Side-chain replacements in a nanobody against a Xenorhabdus toxin-antitoxin protein

The surface covered by the nanobody was formed by two stretches of its target, a toxin-antitoxin protein from Xenorhabdus. Both combined helix and loop, and both presented hydrophobic side chains alongside backbone groups available for hydrogen bonding. All structures and binding effects described here were predicted by computation, and none was measured.

Target sequence: MTTTRLTVWQVIAAALLKRHFGLNLTDTVLCETGTVAALIARGVRPSEAINELVDKYDLIRLNTQVILRSTPYLDIHDELTVIFDSGLADRLFRQTGQ

Starting nanobody: QVQLVESGGGLVQAGGSLRLSCAASGSIRRINNMGWYRQAPGKQRELVAAINIFGKIHYGDFVKGRFTISRGNAKNTVYLQMNSLSVEDTAVYYCAARVVTPGGILQEYWGQGTQVTVSS

Modelled complex:
Amino acid sequence: MTTTRLTVWQVIAAALLKRHFGLNLTDTVLCETGTVAALIARGVRPSEAINELVDKYDLIRLNTQVILRSTPYLDIHDELTVIFDSGLADRLFRQTGQ
Amino acid sequence: QVQLVESGGGLVQAGGSLRLSCAASGSIRRINNMGWYRQAPGKQRELVAAINIFGKIHYGDFVKGRFTISRGNAKNTVYLQMNSLSVEDTAVYYCAARVVTPGGILQEYWGQGTQVTVSS
Repeated sequence: MTTTRLTVWQVIAAALLKRHFGLNLTDTVLCETGTVAALIARGVRPSEAINELVDKYDLIRLNTQVILRSTPYLDIHDELTVIFDSGLADRLFRQTGQ
Repeated sequence: QVQLVESGGGLVQAGGSLRLSCAASGSIRRINNMGWYRQAPGKQRELVAAINIFGKIHYGDFVKGRFTISRGNAKNTVYLQMNSLSVEDTAVYYCAARVVTPGGILQEYWGQGTQVTVSS
């Protein structure tokens, strides 16, 4: 058995789940490689996959202190925020000229 | 304020069974995760069983099919059925829950613990 790696997709999903819902990736179906592979093949973003869980389970989006969110749903801005906070942007966009 | 109340602990002979229950009450908007941990003297607290909002269940490796966690019909209640108990299962069993409060804050709550003692 080879070492299993989280995809970049799953790293983003894990960060979103923890930050906004207090859930771990392993709490959800999104830890399953086959499920995620199918989502990636269909062009589904991490935020969109999590929004399906929000609808199905009535998930409560956590308050982050300063501004209450008006929606339980995530979008691309939320994805970009976790990408930049995690340092993934350096690996995805700035691989030359360093 | 959230309270977790455990019941069902006690003394049991090796090979026997016990059923623990835990009820959560108070200012609860949603329970993300609820279950049991245990701690024997001189050892670290370890996961026994937990069930999350999706119905997914996690067991500690030592459980090996002997214990079953379930939700009760009563809201915010979980049960732990413990079968084939051995002396190594002697510990204080704590109910724990990760709760979203009405203010949208995630907090962790623990019960006072219930003693399980298995005699040979």

Residues were numbered sequentially along each chain, without an antibody scheme. In the binder's CDR1, Arg29 lay against target Ile60, while Arg30 and Asn32 bonded to the target backbone. In CDR2, Phe54 sat among target Leu23, Asp27, Thr28, Tyr57 and Leu59, and CDR3 ran along the target loop from Ile60 to Asn63. Each round made replacements in the parent, the best binder obtained up to that point.

Round 1 put tryptophan in place of Phe54 and valine in place of Leu106, and produced a large predicted loss. The variant could not be placed reliably on the target. The larger indole may have fitted poorly in the phenylalanine's site, or valine may have weakened the leucine's packing against target Gly22 and Leu62. The starting design remained the parent.

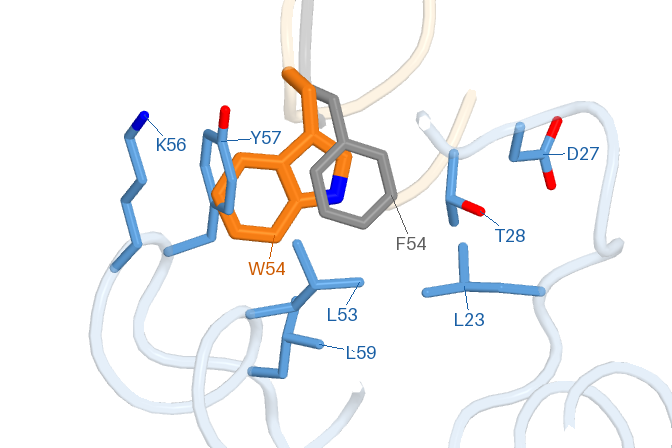
Tryptophan in place of Phe54, overlaid on the parent's pose near target Leu23, Asp27, Tyr57 and Leu59, with the old side chain gray, the new one orange and target residues blue. In every panel, a dashed line is a polar contact in that particular model; the discussion ignores those that don't recur across predictions.

In round 2, valine in place of Arg98 and asparagine in place of Gly104 reduced predicted binding. The binder shifted, and Val98 met target Tyr57, whereas the arginine had only grazed target Gly22. Asn104 lost the glycine's backbone hydrogen bond with target Asn63, and binder Arg30, Ile53 and Val100 each gave up a contact. The new packing apparently did not repay losses across all three loops.

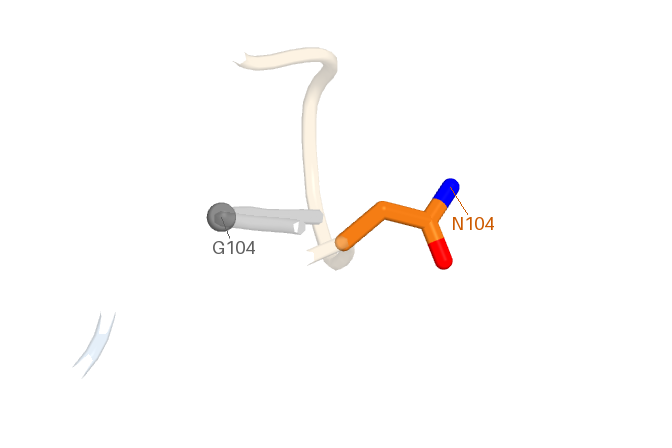
Asparagine in place of Gly104, with the parent overlaid on the new pose and no target residue near enough to draw.

Round 3 combined phenylalanine in place of Val100 with threonine in place of Gly104. Predicted affinity decreased sharply, and no dependable pose emerged. In the parent, Val100 rested on target Ile60 and Leu62, and Gly104 paired with the backbone of target Asn63. An aromatic ring or a branched side chain could have disturbed this close approach.

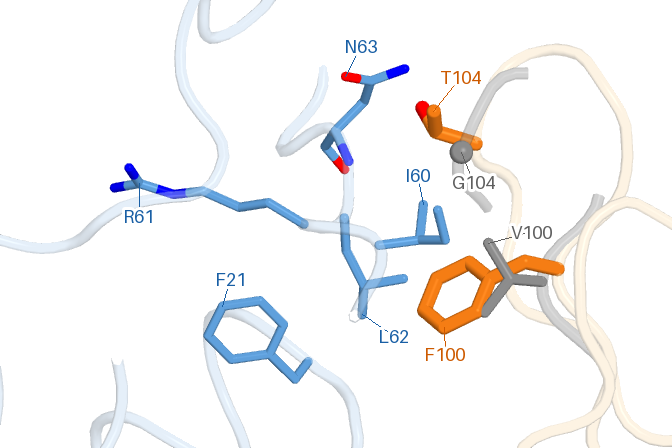
Phenylalanine in place of Val100 and threonine in place of Gly104, overlaid on the parent's pose beside target Ile60, Leu62 and Asn63.

With alanine in place of Gly104 and isoleucine in place of Leu106, round 4 left predicted binding essentially unchanged. Alanine preserved the backbone bond and added packing against target Leu62 and Asn63. Isoleucine touched target Gly22 and Leu62, as leucine had. This conservative pair was tolerated but not carried forward.

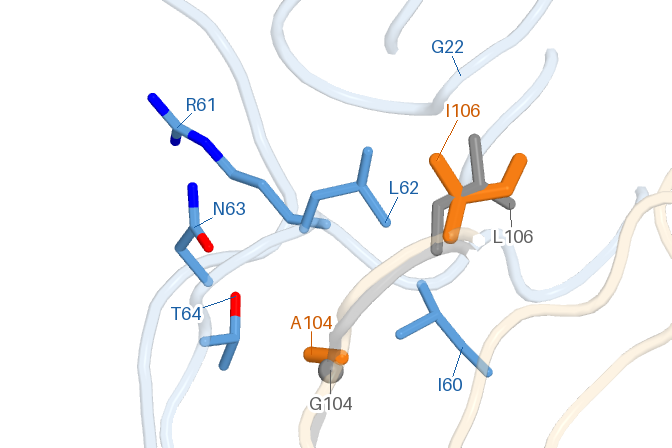
Alanine in place of Gly104 and isoleucine in place of Leu106, with target Gly22, Leu62 and Asn63.

Round 5 introduced arginine in place of Asn52 and valine in place of Lys56, and predicted binding was greatly reduced. Asn52 had bonded to the backbone of target Asp27, and Lys56 to that of target Thr26. The variant had no trustworthy pose, but valine cannot form a side-chain hydrogen bond, and arginine may have been too long to reproduce the asparagine's.

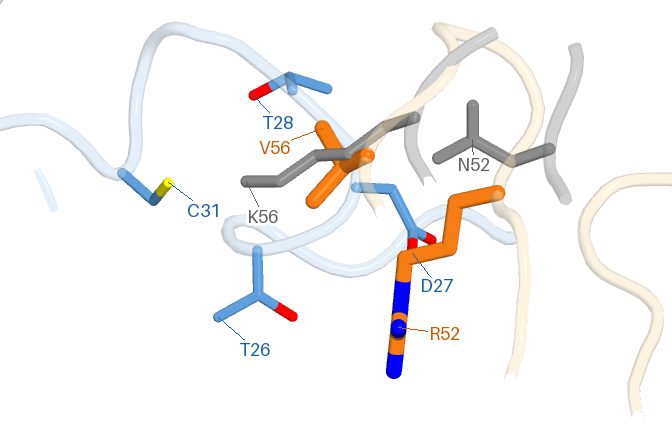
Arginine in place of Asn52 and valine in place of Lys56, with target Thr26, Asp27 and Thr28.

Round 6 paired leucine in place of Ile53 with alanine in place of Gly104, for a predicted gain. Leu53 maintained the contact with target Leu59, while Ala104 kept the backbone bond to target Asn63 and also packed against that residue. Binder Asn52 acquired a hydrogen bond to target Asp27. Since the same alanine had appeared in the neutral pair of round 4, leucine may have helped by settling CDR2, although neither replacement was tested alone. This variant became the parent.

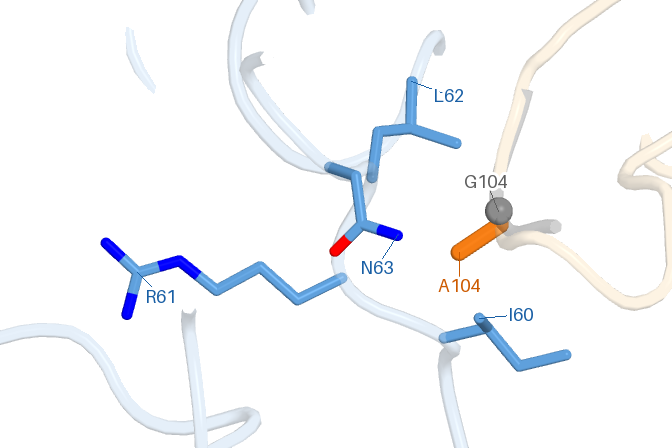
Alanine in place of Gly104, beside the target loop from Ile60 to Asn63.

Tryptophan in place of Arg29 and arginine in place of Asn32 decreased predicted affinity in round 7. Trp29 still lay on target Ile60. Arg32 retained the asparagine's contacts with target Phe21 and Leu23 and added a bond to the backbone of target Ile60, while binder Arg30 formed a salt bridge with target Asp58. Against these additions, binder Asn52 lost its newly acquired bond, so the contacts offered only a partial explanation.

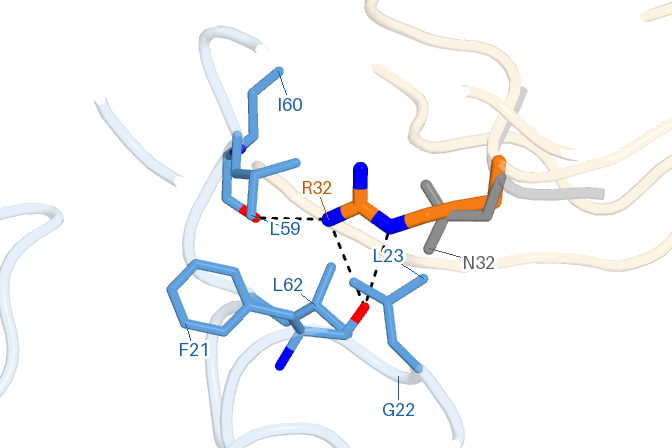
Arginine in place of Asn32, with target Phe21, Leu23 and Ile60.

In round 8, tyrosine in place of both His58 and Ile105 improved predicted binding. The histidine had simply rested on target Thr26, whereas Tyr58 hydrogen-bonded to that residue's backbone and to target Asp27. Ile105 had scarcely reached the target, but Tyr105 packed against target Asn63 and Thr64 and bonded to the latter's backbone. A long ring ending in a hydroxyl plausibly suited these polar edges of the site. Both tyrosines entered the parent, with their separate contributions unresolved.

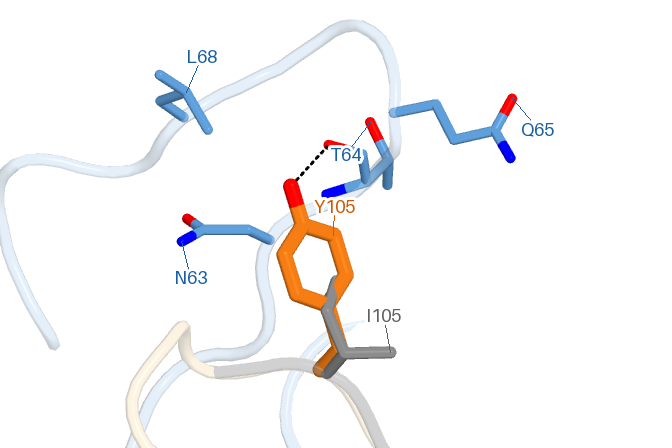
Tyrosine in place of Ile105, with target Asn63, Thr64, Gln65 and Leu68.

Round 9 tested isoleucine in place of Arg30 and histidine in place of Asn52, with a large predicted loss. Isoleucine lay against target Leu59 and Ile60 but could not supply the arginine's bonds to the backbone of target Tyr57 and Asp58. His52 bonded to target Asp27, though no longer to its backbone. Binder Leu53 and Tyr105 also lost contacts, suggesting that the original backbone bonds had helped to position the wider interface.

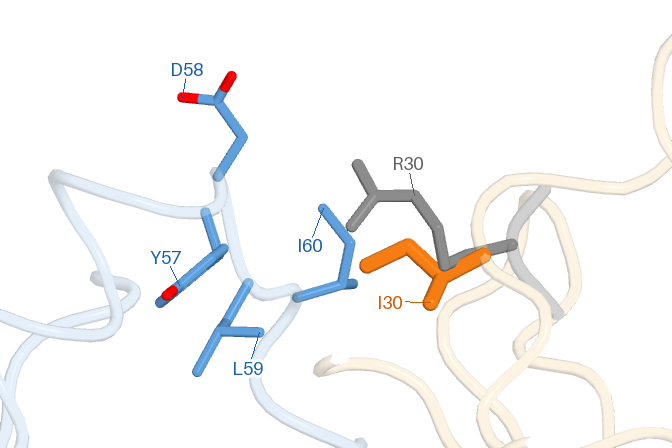
Isoleucine in place of Arg30, with target Tyr57, Asp58, Leu59 and Ile60.

Aspartate in place of Asn52 and arginine in place of Tyr58 reduced predicted binding in round 10. Asp52 exchanged a backbone bond for a probably repulsive approach to the carboxylate of target Asp27. Arg58, despite its complementary charge, found no lasting contact to replace the tyrosine's hydrogen bonds.

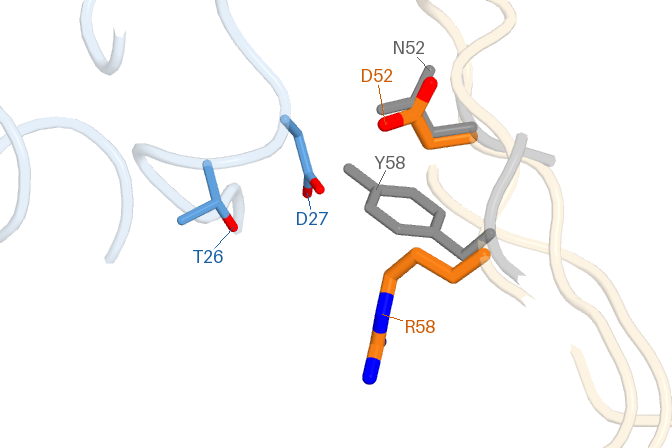
Aspartate in place of Asn52 and arginine in place of Tyr58, with target Thr26 and Asp27.

Round 11 put leucine in place of Arg29 and aspartate in place of Asn32, and predicted affinity decreased steeply. Leu29 stayed on target Ile60, but Asp32 lost both the bond to the backbone of target Phe21 and the packing on target Leu23. Unlike an amide, a carboxylate cannot donate a hydrogen bond, and its charge was probably ill suited to this hydrophobic patch. Binder Asn52, Tyr58 and Tyr105 also lost bonds to the target backbone.

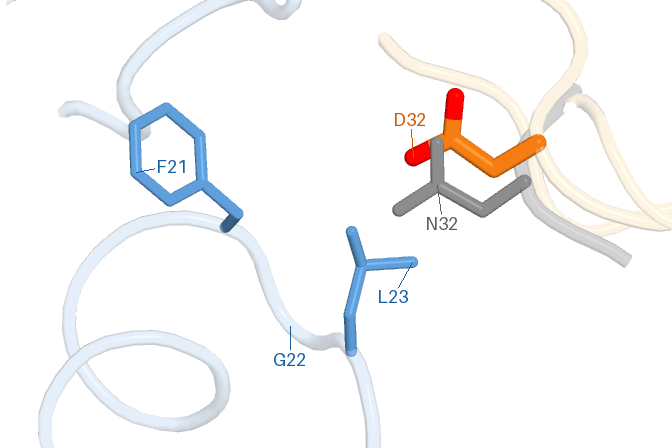
Aspartate in place of Asn32, with target Phe21, Gly22 and Leu23.

In round 12, aspartate in place of Tyr58 and phenylalanine in place of Ala104 brought a predicted loss. Phe104 kept the backbone bond and spread over target Ile60, Leu62 and Asn63, so there appeared to be room for a ring. The short, acidic side chain at binder position 58, however, made neither of the tyrosine's bonds to target Thr26 and Asp27, which may have outweighed the added packing.

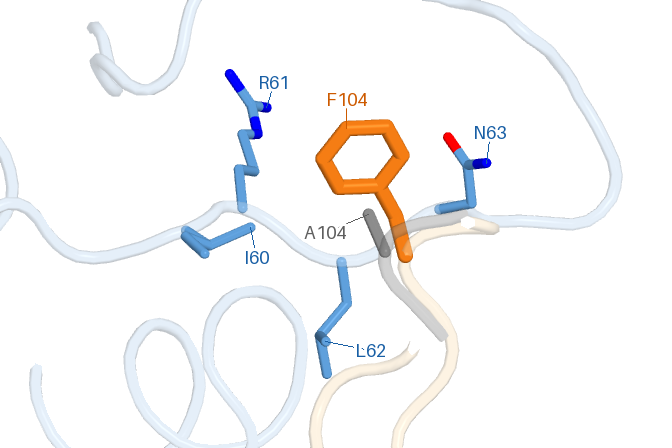
Phenylalanine in place of Ala104, with target Ile60, Leu62 and Asn63.

Round 13 joined tryptophan in place of Arg29 to histidine in place of Lys56. Predicted binding was reduced. Trp29 preserved the contact with target Ile60, while His56 bonded to the target backbone at Asp27 instead of Thr26. Binder Ala104 gained packing on target Leu62, but binder Tyr105 lost its bond to target Thr64. These modest rearrangements revealed no clear cause.

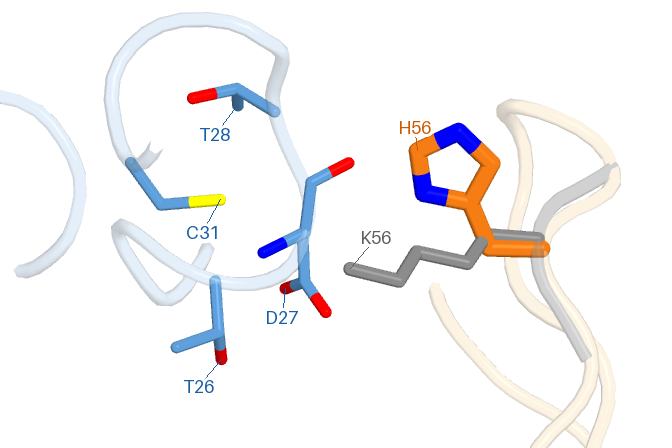
Histidine in place of Lys56, with target Thr26, Asp27, Thr28 and Cys31.

Asparagine in place of Tyr105 and valine in place of Leu106 gave a predicted loss in round 14. Val106 still met target Leu62, but Asn105 only skimmed the loop on which the tyrosine had packed and bonded. The backbone of binder Gly103 also released target Asn63. The smaller pair seemed to hold CDR3 less securely.

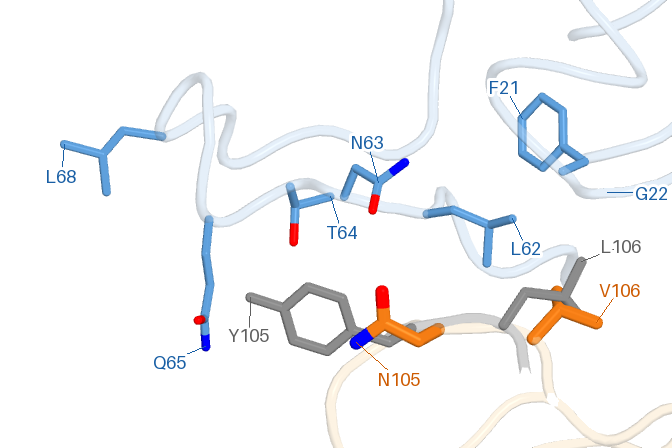
Asparagine in place of Tyr105 and valine in place of Leu106, with target Gly22, Leu62, Asn63 and Thr64.

Round 15 used tryptophan in place of both Arg29 and Asn32, leaving predicted binding about the same. Trp29 again lay on target Ile60. Trp32 retained the bond to the backbone of target Phe21 and extended its packing from target Leu23 to Leu59 and Ile60, while binder Tyr105 lost its bond to target Thr64. Gains and losses may have cancelled, and the parent was retained.

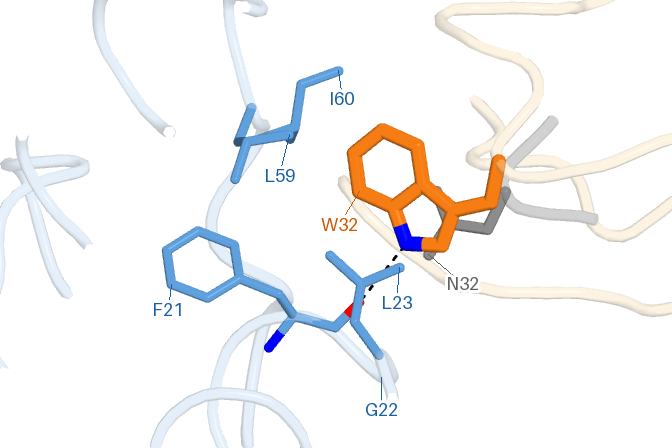
Tryptophan in place of Asn32, with target Phe21, Leu23, Leu59 and Ile60.

With valine in place of Tyr58 and tyrosine in place of Leu106, predicted affinity decreased in round 16. Tyr106 stayed on target Leu62 and added packing and a backbone bond at target Gly22. Val58, like arginine and aspartate before it, made no persistent contact. The recurring pattern suggested that Tyr58 mattered, although it was never removed on its own.

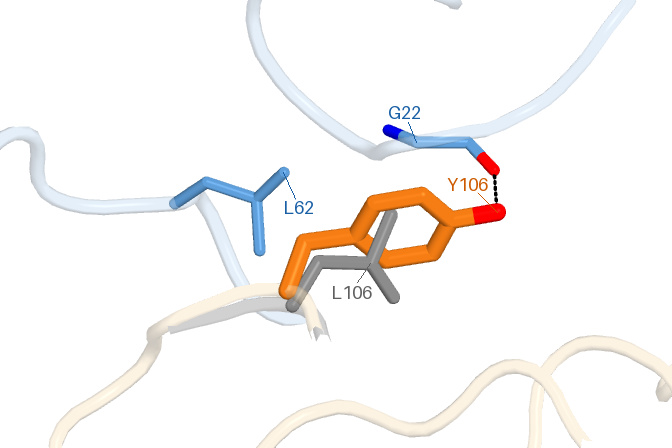
Tyrosine in place of Leu106, with target Gly22 and Leu62.

Round 17 introduced lysine in place of Arg29 and tyrosine in place of Asn32, and the predicted loss was large. Lys29 remained on target Ile60, and Tyr32 bonded to the target backbone at Phe21 and Ile60 while packing against target Phe21 and Leu23. Binder Leu53 came away from target Leu59, but the contacts did not account for so great a decline.

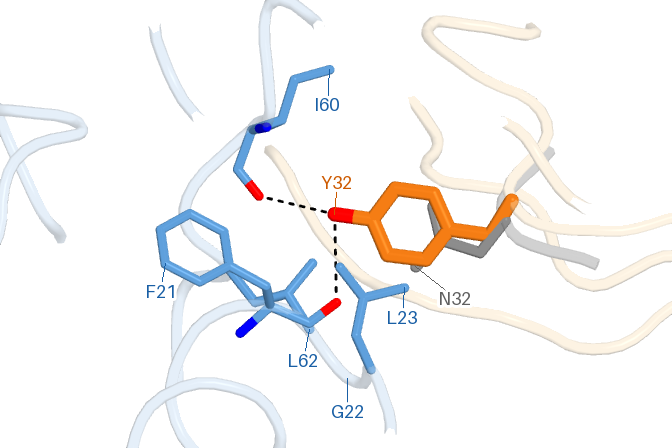
Tyrosine in place of Asn32, with target Phe21, Leu23 and Ile60.

In round 18, glutamine in place of Arg30 and leucine in place of Asn32 increased predicted affinity. Gln30 kept the arginine's bonds to the backbone of target Tyr57 and Asp58 and added one at target Ile60, perhaps because an amide can both donate and accept. Leu32 gave up the bond to target Phe21 and lay against target Gly22 and Leu23, a plausible setting for an aliphatic side chain. The gain belonged to the pair, and both were kept.

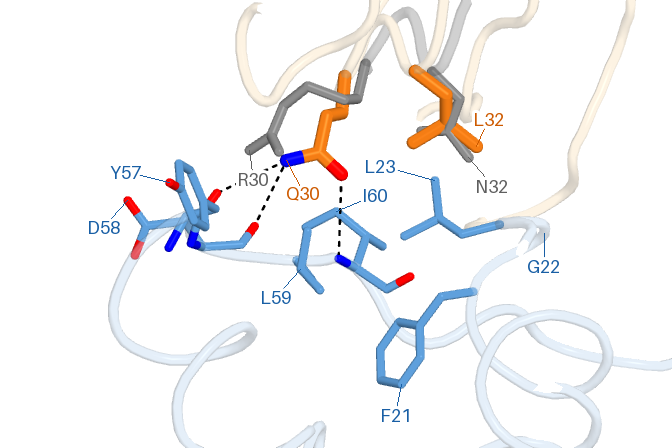
Glutamine in place of Arg30 and leucine in place of Asn32, with target Gly22, Leu23, Tyr57, Asp58 and Ile60.

The round 18 variant was the best overall, carrying Gln30, Leu32, Leu53, Tyr58, Ala104 and Tyr105. Its predicted binding was greatly improved over the start, and its interface was modelled with moderate confidence.

Final nanobody: QVQLVESGGGLVQAGGSLRLSCAASGSIRQILNMGWYRQAPGKQRELVAAINLFGKIYYGDFVKGRFTISRGNAKNTVYLQMNSLSVEDTAVYYCAARVVTPGAYLQEYWGQGTQVTVSS

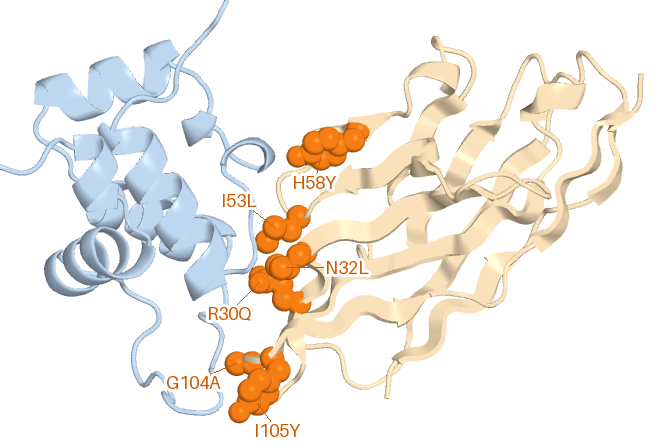
The whole final complex, with the target pale blue, the binder pale orange and side chains differing from the start as orange spheres.

Taken together, the predictions favored a hydrophobic centre surrounded by hydrogen bonds, mostly to the target backbone. Binder Leu32, Leu53, Phe54, Val100 and Leu106 covered target Leu23, Leu59, Ile60 and Leu62. Beside them, binder position 30 was best served by a long polar side chain able to reach the backbone, while binder Asn52, Lys56 and Tyr58 held target Thr26 and Asp27. In CDR3, the favored arrangement kept the backbones of Gly103 and Ala104 bonded to target Asn63, with a tyrosine at position 105 lying along the same loop.

Because replacements came in pairs, the features to avoid were less sharply defined. The predictions disfavored binders with acidic residues near target Asp27 or Phe21, those lacking tyrosine at 58 or 105 once it had been gained, and those with asparagine or threonine at 104 or larger side chains at 54 or 100. Extra contacts alone did not ensure a predicted gain. The favored designs added packing or hydrogen bonds while keeping all three loops seated on the target.